Interviewer: The target is a PAS domain-containing protein from Rhodospirillales: MLIPHGDFKVARIVKSDFMDIGDLDVPGLLKAHGYWDKVRAGRVGPPRREFRLEALPAEVIPCMAVVDFIGPPLDFYYRFFGTRMVEVAGQELTGRRYHADNISGYGFVNAEIFPIMIEQRRPICSRTQWVSVRGLDITTTTVRLPLSEDGETITGGVTANNFQTGHI

The starting minibinder is: MSPRMKILLKRMVKRFRRFLKRNFGVDISDEDLYREIEEYAKKHGIGLFEGFFIYMEKKMNELRR

Predicted complex (target, then binder):
């Protein structure tokens, strides 16, 4: 691929932090985590087919994604990409592969957090302050939840997100 | 910066280094690239994570010339 002439732009990330699940102050994300914890039943994560989006509140689902991990090398296939996610990302990813060597956009950060979740074998919570291309300050709080088809190997993940105007 | 945030940043630096090597033939170590980003962030009075993305954009623009 040839890189076009002119300025190369990436998402402007101001700050990112990991958080403990117990410090989450977003009810929808806590509900997603609680549901995940119930259905995993002590495994590192539930199989994808047991994690049913319709069991979650309707206001949470638009802010969620379900991802299969492919590889090696690690790549991502989106099984579900909620309508709010499409609005924020500017593209529909359902049924599409996000290549891990893509170095632009918010997805660059996301692609490196999933390996940490895999290594730690537990949910990862993060909060990221970033600026949209229109200059809008956004705070995104994300919980990432492992999926495992055999209860041992992490084979995918679920994200639940909250998008707030402003940096906190 | 928390230990987990350092891990994330080092992973992103390594991925950027691989991209630079693959696409531009740039030969730099992970450690040297990380240090350049640290120096950039310090010089501009910004956080290291924000500095990474601004540095990456700057570097890409320089290499396309």
């Amino acid at each position: 691929m040839l890189i076009p002439h002119g300025d190369f732009k990436v998402a402007r990330i101001v700050k990112s932090d990991f958080m403990d699940i117990g410090d989450l102050d977003v009810p929808g994300l806590l509900k997603a985590h609680g549901y995940w914890d119930k259905v995993r039943a002590g495994r590192v994560g539930p199989p994808r087919r047991e994690f049913r989006l319709e069991a979650l509140p309707a206001e949470v689902i638009p802010c969620m994604a379900v991802v299969d991990f492919i590889g090696p090398p690690l790549d991502f296939y989106y099984r579900f990409f909620g309508t709010r996610m499409v609005e924020v990302a500017g593209q529909e990813l359902t049924g599409r592969r996000y290549h891990a060597d893509n170095i632009s956009g918010y997805g660059f950060v996301n692609a490196e957090i999933f390996p940490i979740m895999i290594e730690q074998r537990r949910p990862i919570c993060s909060r990221t302050q970033w600026v949209s291309v229109r200059g809008l300050d956004i705070t995104t709080t994300t919980v990432r939840l492992p999926l495992s088809e055999d209860g041992e190997t992490i084979t995918g993940g679920v994200t639940a997100n909250n998008f707030q105007t402003g940096h906190i | 910066m928390s230990p987990r945030m350092k891990i994330l940043l080092k992973r992103m630096v390594k991925r950027f280094r691989r991209f630079l090597k693959r696409n531009f033939g740039v030969d730099i170590s992970d450690e040297d690239l990380y240090r350049e980003i640290e120096e950039y962030a310090k010089k501009h009075g910004i956080g290291l994570f924000e500095g990474f993305f601004i540095y990456m954009e700057k570097k890409m623009n320089e290499l396309r010339r």

All structures and binding outcomes here are computational predictions, and none has been measured.

What does R15→S/N61→Y do in the binder?

Designer: Predicted binding is far weaker. Binder R15, in the first helix, forms a salt bridge with target E112, lies against A100 and F108, and hydrogen-bonds to the backbone of A100 and N102. Binder N61 only grazes the target. Losing the arginine is the likelier cause, but the substitutions come together and the mutant has no reliable pose.

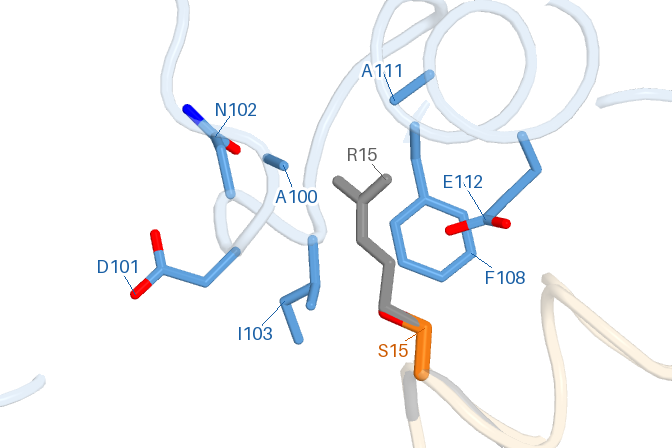
R15→S laid onto the earlier pose, with the old side chain gray, the new one orange, and target residues including A100, F108 and E112 blue. In every panel, a dashed line is a polar contact in that particular model; the discussion ignores those that don't recur across predictions.

Interviewer: How about R15→D/E57→V?

Designer: It is predicted to impair binding severely, and the binder cannot be placed with confidence. Aspartate would bring a negative charge near target E112, which suggests repulsion. Binder E57's contacts with target F8 and K9 may suffer too.

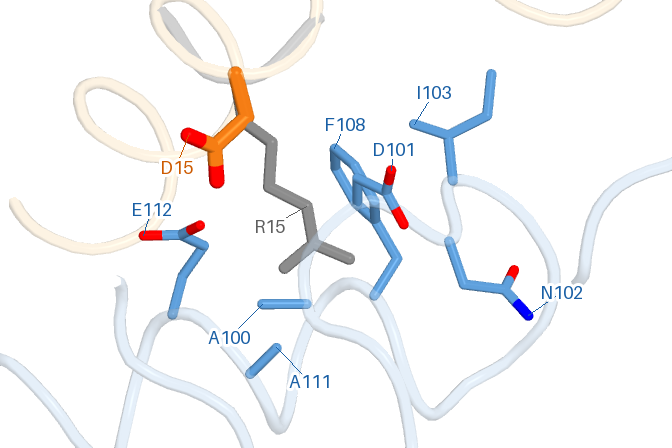
R15→D laid onto the earlier pose, near target A100, F108 and E112.

Interviewer: And F49→M?

Designer: Predicted binding is stronger, making this the best design so far. Binder F49, in the third helix, touches target I13, S16 and V109, while methionine keeps only I13. A flexible side chain may let the helices settle differently: binder R4 gains a hydrogen bond to target Q120, although binder R11 and R15 give up some contacts.

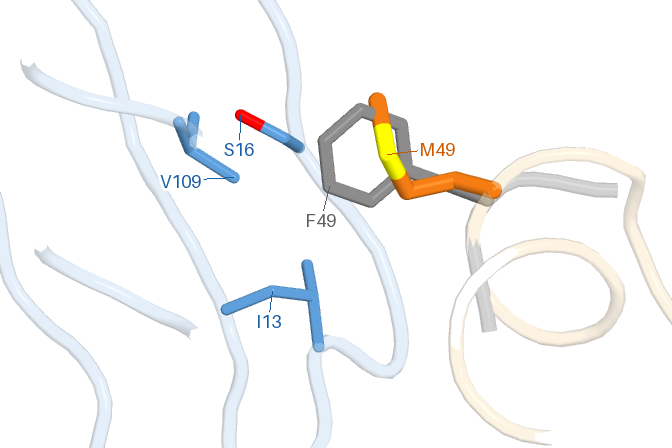
F49→M beside target I13, S16 and V109.

Interviewer: With M49 carried forward, what does M5→Q/R15→Y do?

Designer: Predicted binding becomes much weaker, with no dependable pose. Binder M5 normally rests on target S16, D17 and F18, and glutamine is more polar. Tyrosine cannot replace the salt bridge to target E112. Either change could contribute.

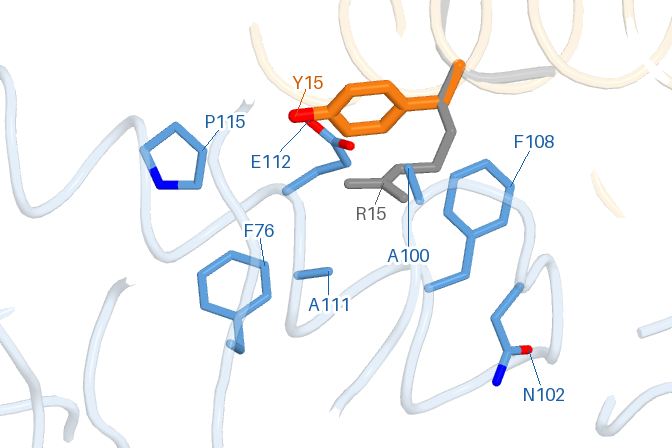
R15→Y laid onto the earlier pose, near target A100, F108 and E112.

Interviewer: What about L8→V?

Designer: It is predicted to improve binding, and V8 is kept. Valine meets the same target residues as leucine: F18, E112, I113 and I116. Its smaller size may let the first helix seat better, since binder S2 gains hydrogen bonds to target D17. Binder R11 also switches its salt bridge from target E112 to E119.

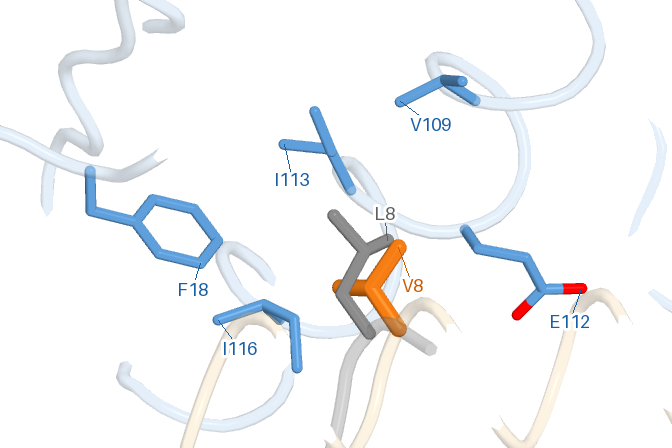
L8→V among target F18, E112, I113 and I116.

Interviewer: How does I7→V/R11→H fare?

Designer: Predicted binding is weaker. Binder I7 only brushes target I116, and valine has no lasting contact. Histidine hydrogen-bonds to target E112 but lacks arginine's salt bridge to E119, and binder S2 loses its bonds to target D17. These losses plausibly matter, though neither substitution is isolated.

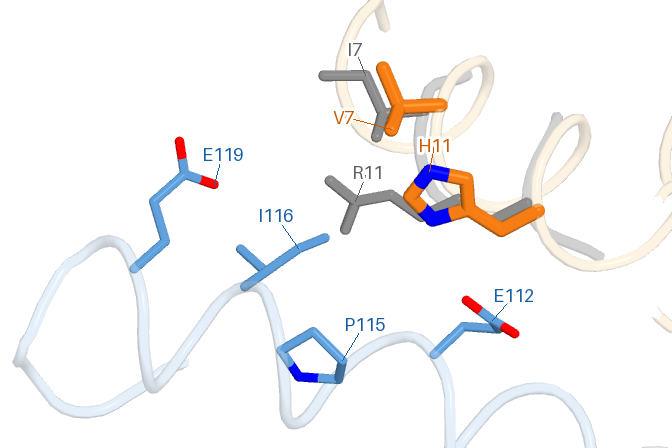
I7→V/R11→H near target E112, P115, I116 and E119.

Interviewer: And N23→Y/E57→V?

Designer: This pair is predicted to impair binding greatly, leaving no trustworthy pose. Binder N23 scarcely reaches target M1, whereas binder E57 lies against target K9 and hydrogen-bonds to the backbone of V10. Valine's side chain cannot make that bond. Both mutants containing E57→V fare badly, but each has another substitution.

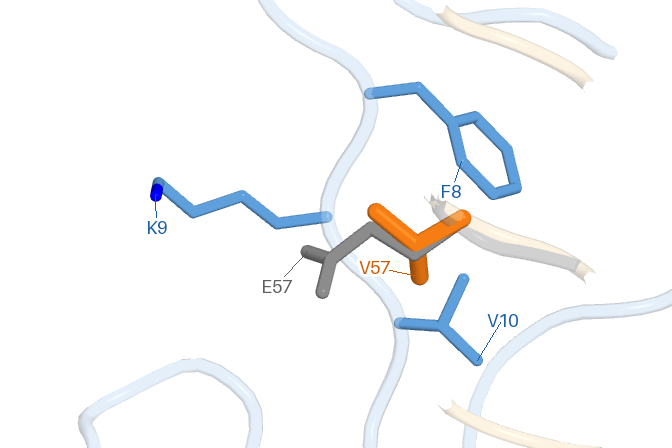
E57→V laid onto the earlier pose, beside target F8, K9 and V10.

Interviewer: What happens with F19→Y?

Designer: Predicted binding is about the same, so F19 stays. Both rings rest on target I103, and the added hydroxyl appears to make little difference.

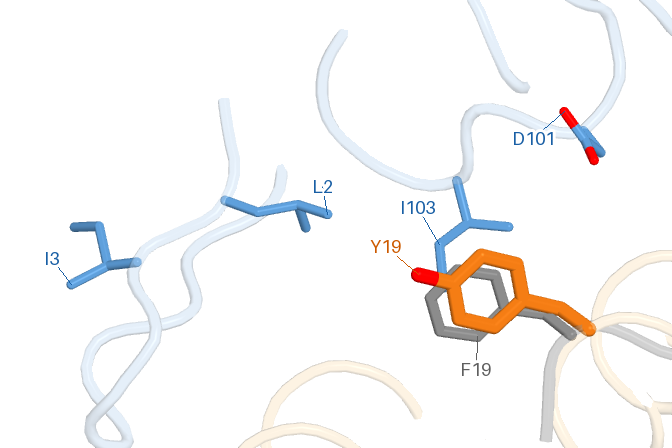
F19→Y near target D101 and I103.

Interviewer: What does R4→L/R64→M do?

Designer: Predicted binding is stronger, and both substitutions join the best design so far. Binder L4 keeps arginine's contact with target F18 and adds I116, a hydrophobic pair that should suit leucine. Binder M64 settles against target F8, giving up contact with I3 and hydrogen bonds to the backbone of P4 and G6. Nonpolar packing may explain the gain, but the credit cannot be divided.

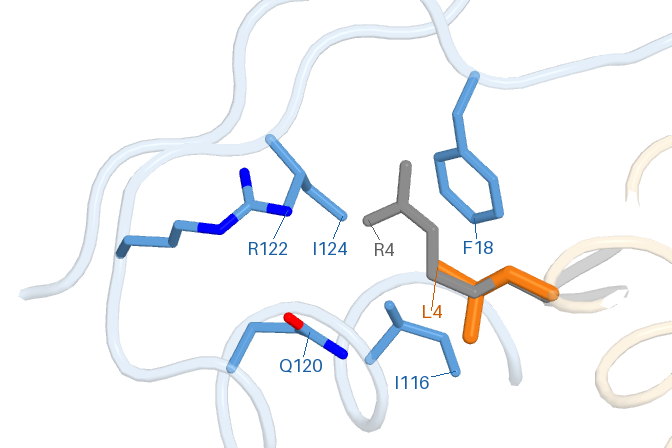
R4→L near target F18, I116 and Q120.

Interviewer: How about R15→F on its own?

Designer: Predicted binding is far weaker. The ring touches target A100, D101, I103 and F108, but the salt bridge to E112 and the hydrogen bonds to the backbone of A100 and F108 disappear. This mutant isolates binder position 15, and suggests that packing cannot replace arginine's charge and hydrogen bonding.

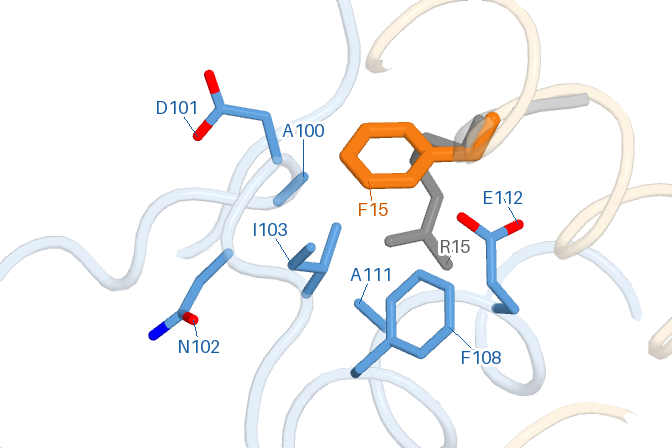
R15→F among target A100, D101, I103, F108 and E112.

Interviewer: And F52→V?

Designer: It is predicted to impair binding. Binder F52 sits against target F108, while valine makes no consistent contact. It is probably too short to reach that ring.

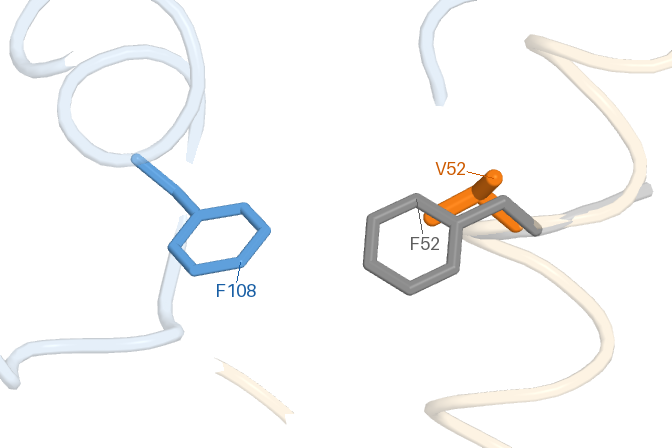
F52→V beside target F108.

Interviewer: What comes of F53→E/M60→L?

Designer: Much weaker predicted binding. Binder F53 covers target R12, I13 and V109, and glutamate retains only I13. Binder E57 also loses its hold on target K9 and V10. Leucine preserves methionine's contacts with target F8 and I103, so a charge on a largely hydrophobic patch is the likelier, though unproven, cause.

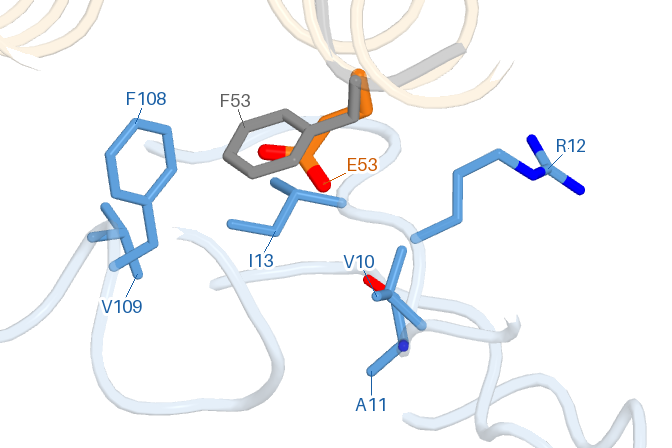
F53→E near target R12, I13 and V109.

Interviewer: What about S2→V?

Designer: It is predicted to impair binding sharply. Binder S2, in the loop before the first helix, hydrogen-bonds to target D17 through both its side chain and its backbone. Valine has no hydroxyl and makes no stable contact. New contacts appear elsewhere, but they apparently cannot make up for this polar anchor.

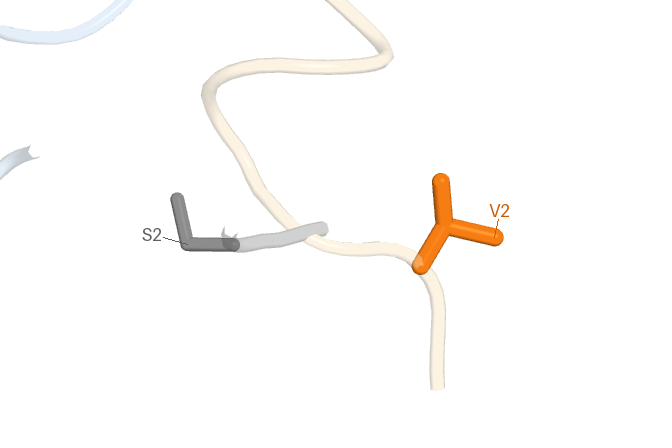
S2→V with the old binder laid onto the new pose and no target residue close enough to draw.

Interviewer: How does F53→N fare?

Designer: Predicted binding is weaker. Asparagine only skims target A11, R12 and I13, where the ring presses on R12, I13 and V109. Together with the glutamate mutant, this suggests that the site prefers a large hydrophobic side chain.

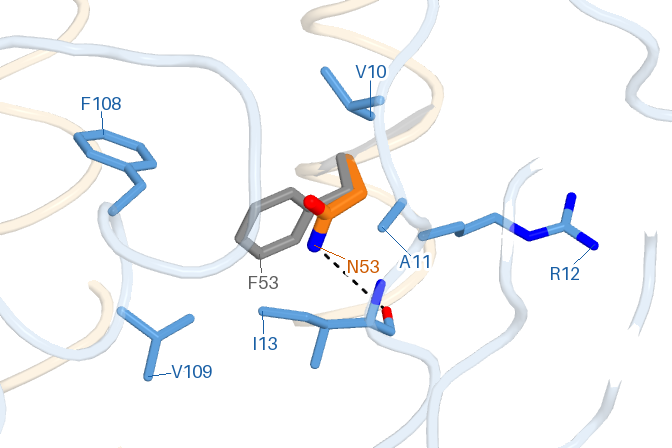
F53→N near target A11, R12, I13 and V109.

Interviewer: And M5→F/E50→R?

Designer: Predicted binding is far weaker. Binder F5 keeps methionine's contacts and adds target I113, but binder S2 loses target D17 and binder V8 loses target F18, perhaps through crowding. At binder position 50, arginine gains a backbone hydrogen bond with target I13 but replaces the salt bridge to R12 with a like charge. Either substitution could be responsible.

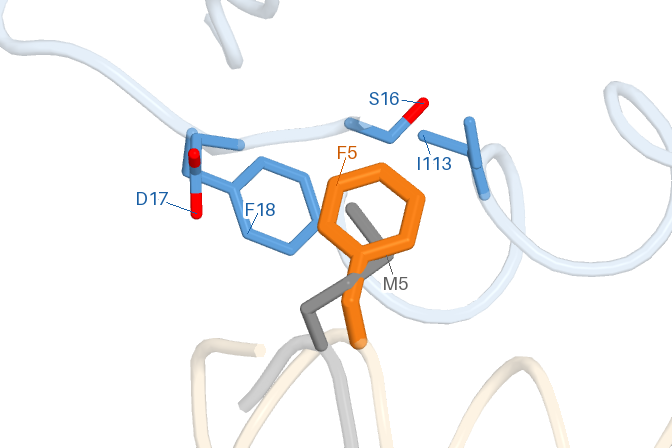
M5→F beside target S16, D17, F18 and I113.

Interviewer: What does E62→L do?

Designer: Predicted binding is essentially unchanged, and E62 stays. Neither side chain holds a contact with the target. Binder M64 picks up target H5, with no evident benefit.

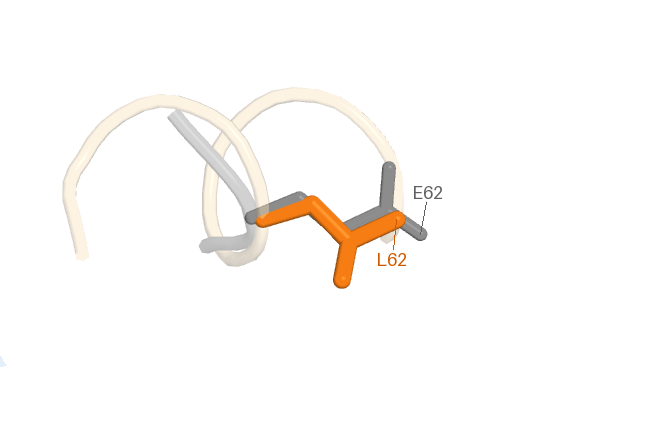
E62→L, with no target residue close enough to draw.

Interviewer: Which design is best overall?

Designer: The one carrying R4→L/L8→V/F49→M/R64→M. Its predicted binding is far stronger than the starting design's, and its interface is modelled with confidence. Its sequence is: MSPLMKIVLKRMVKRFRRFLKRNFGVDISDEDLYREIEEYAKKHGIGLMEGFFIYMEKKMNELMR

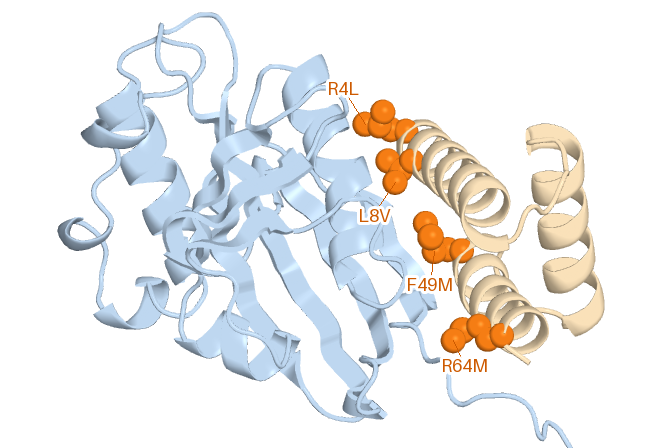
The whole final complex, with the target pale blue, the binder pale orange, and side chains that differ from the start as orange spheres.

Interviewer: What does this target want from a binder?

Designer: The predictions favor hydrophobic packing held in place by specific polar contacts. Single substitutions give the clearest evidence. They favor arginine at binder position 15, for target E112 and the nearby backbone, and serine at position 2, for target D17. They also favor phenylalanine at binder positions 52 and 53, covering target F108, I13 and V109.

Bigger is not always better: valine is preferred to leucine at binder position 8, and methionine to phenylalanine at 49. Paired substitutions point, less certainly, to nonpolar residues at binder positions 4 and 64, against target F18, I116 and F8. They also support keeping binder M5, along with R11 for target E119, E50 for target R12, and E57 for the backbone of target V10.

The predictions disfavor trading the polar anchors for hydrophobic residues, shrinking the central aromatic side chains or making them polar, and probably placing like charges opposite target E112 or R12.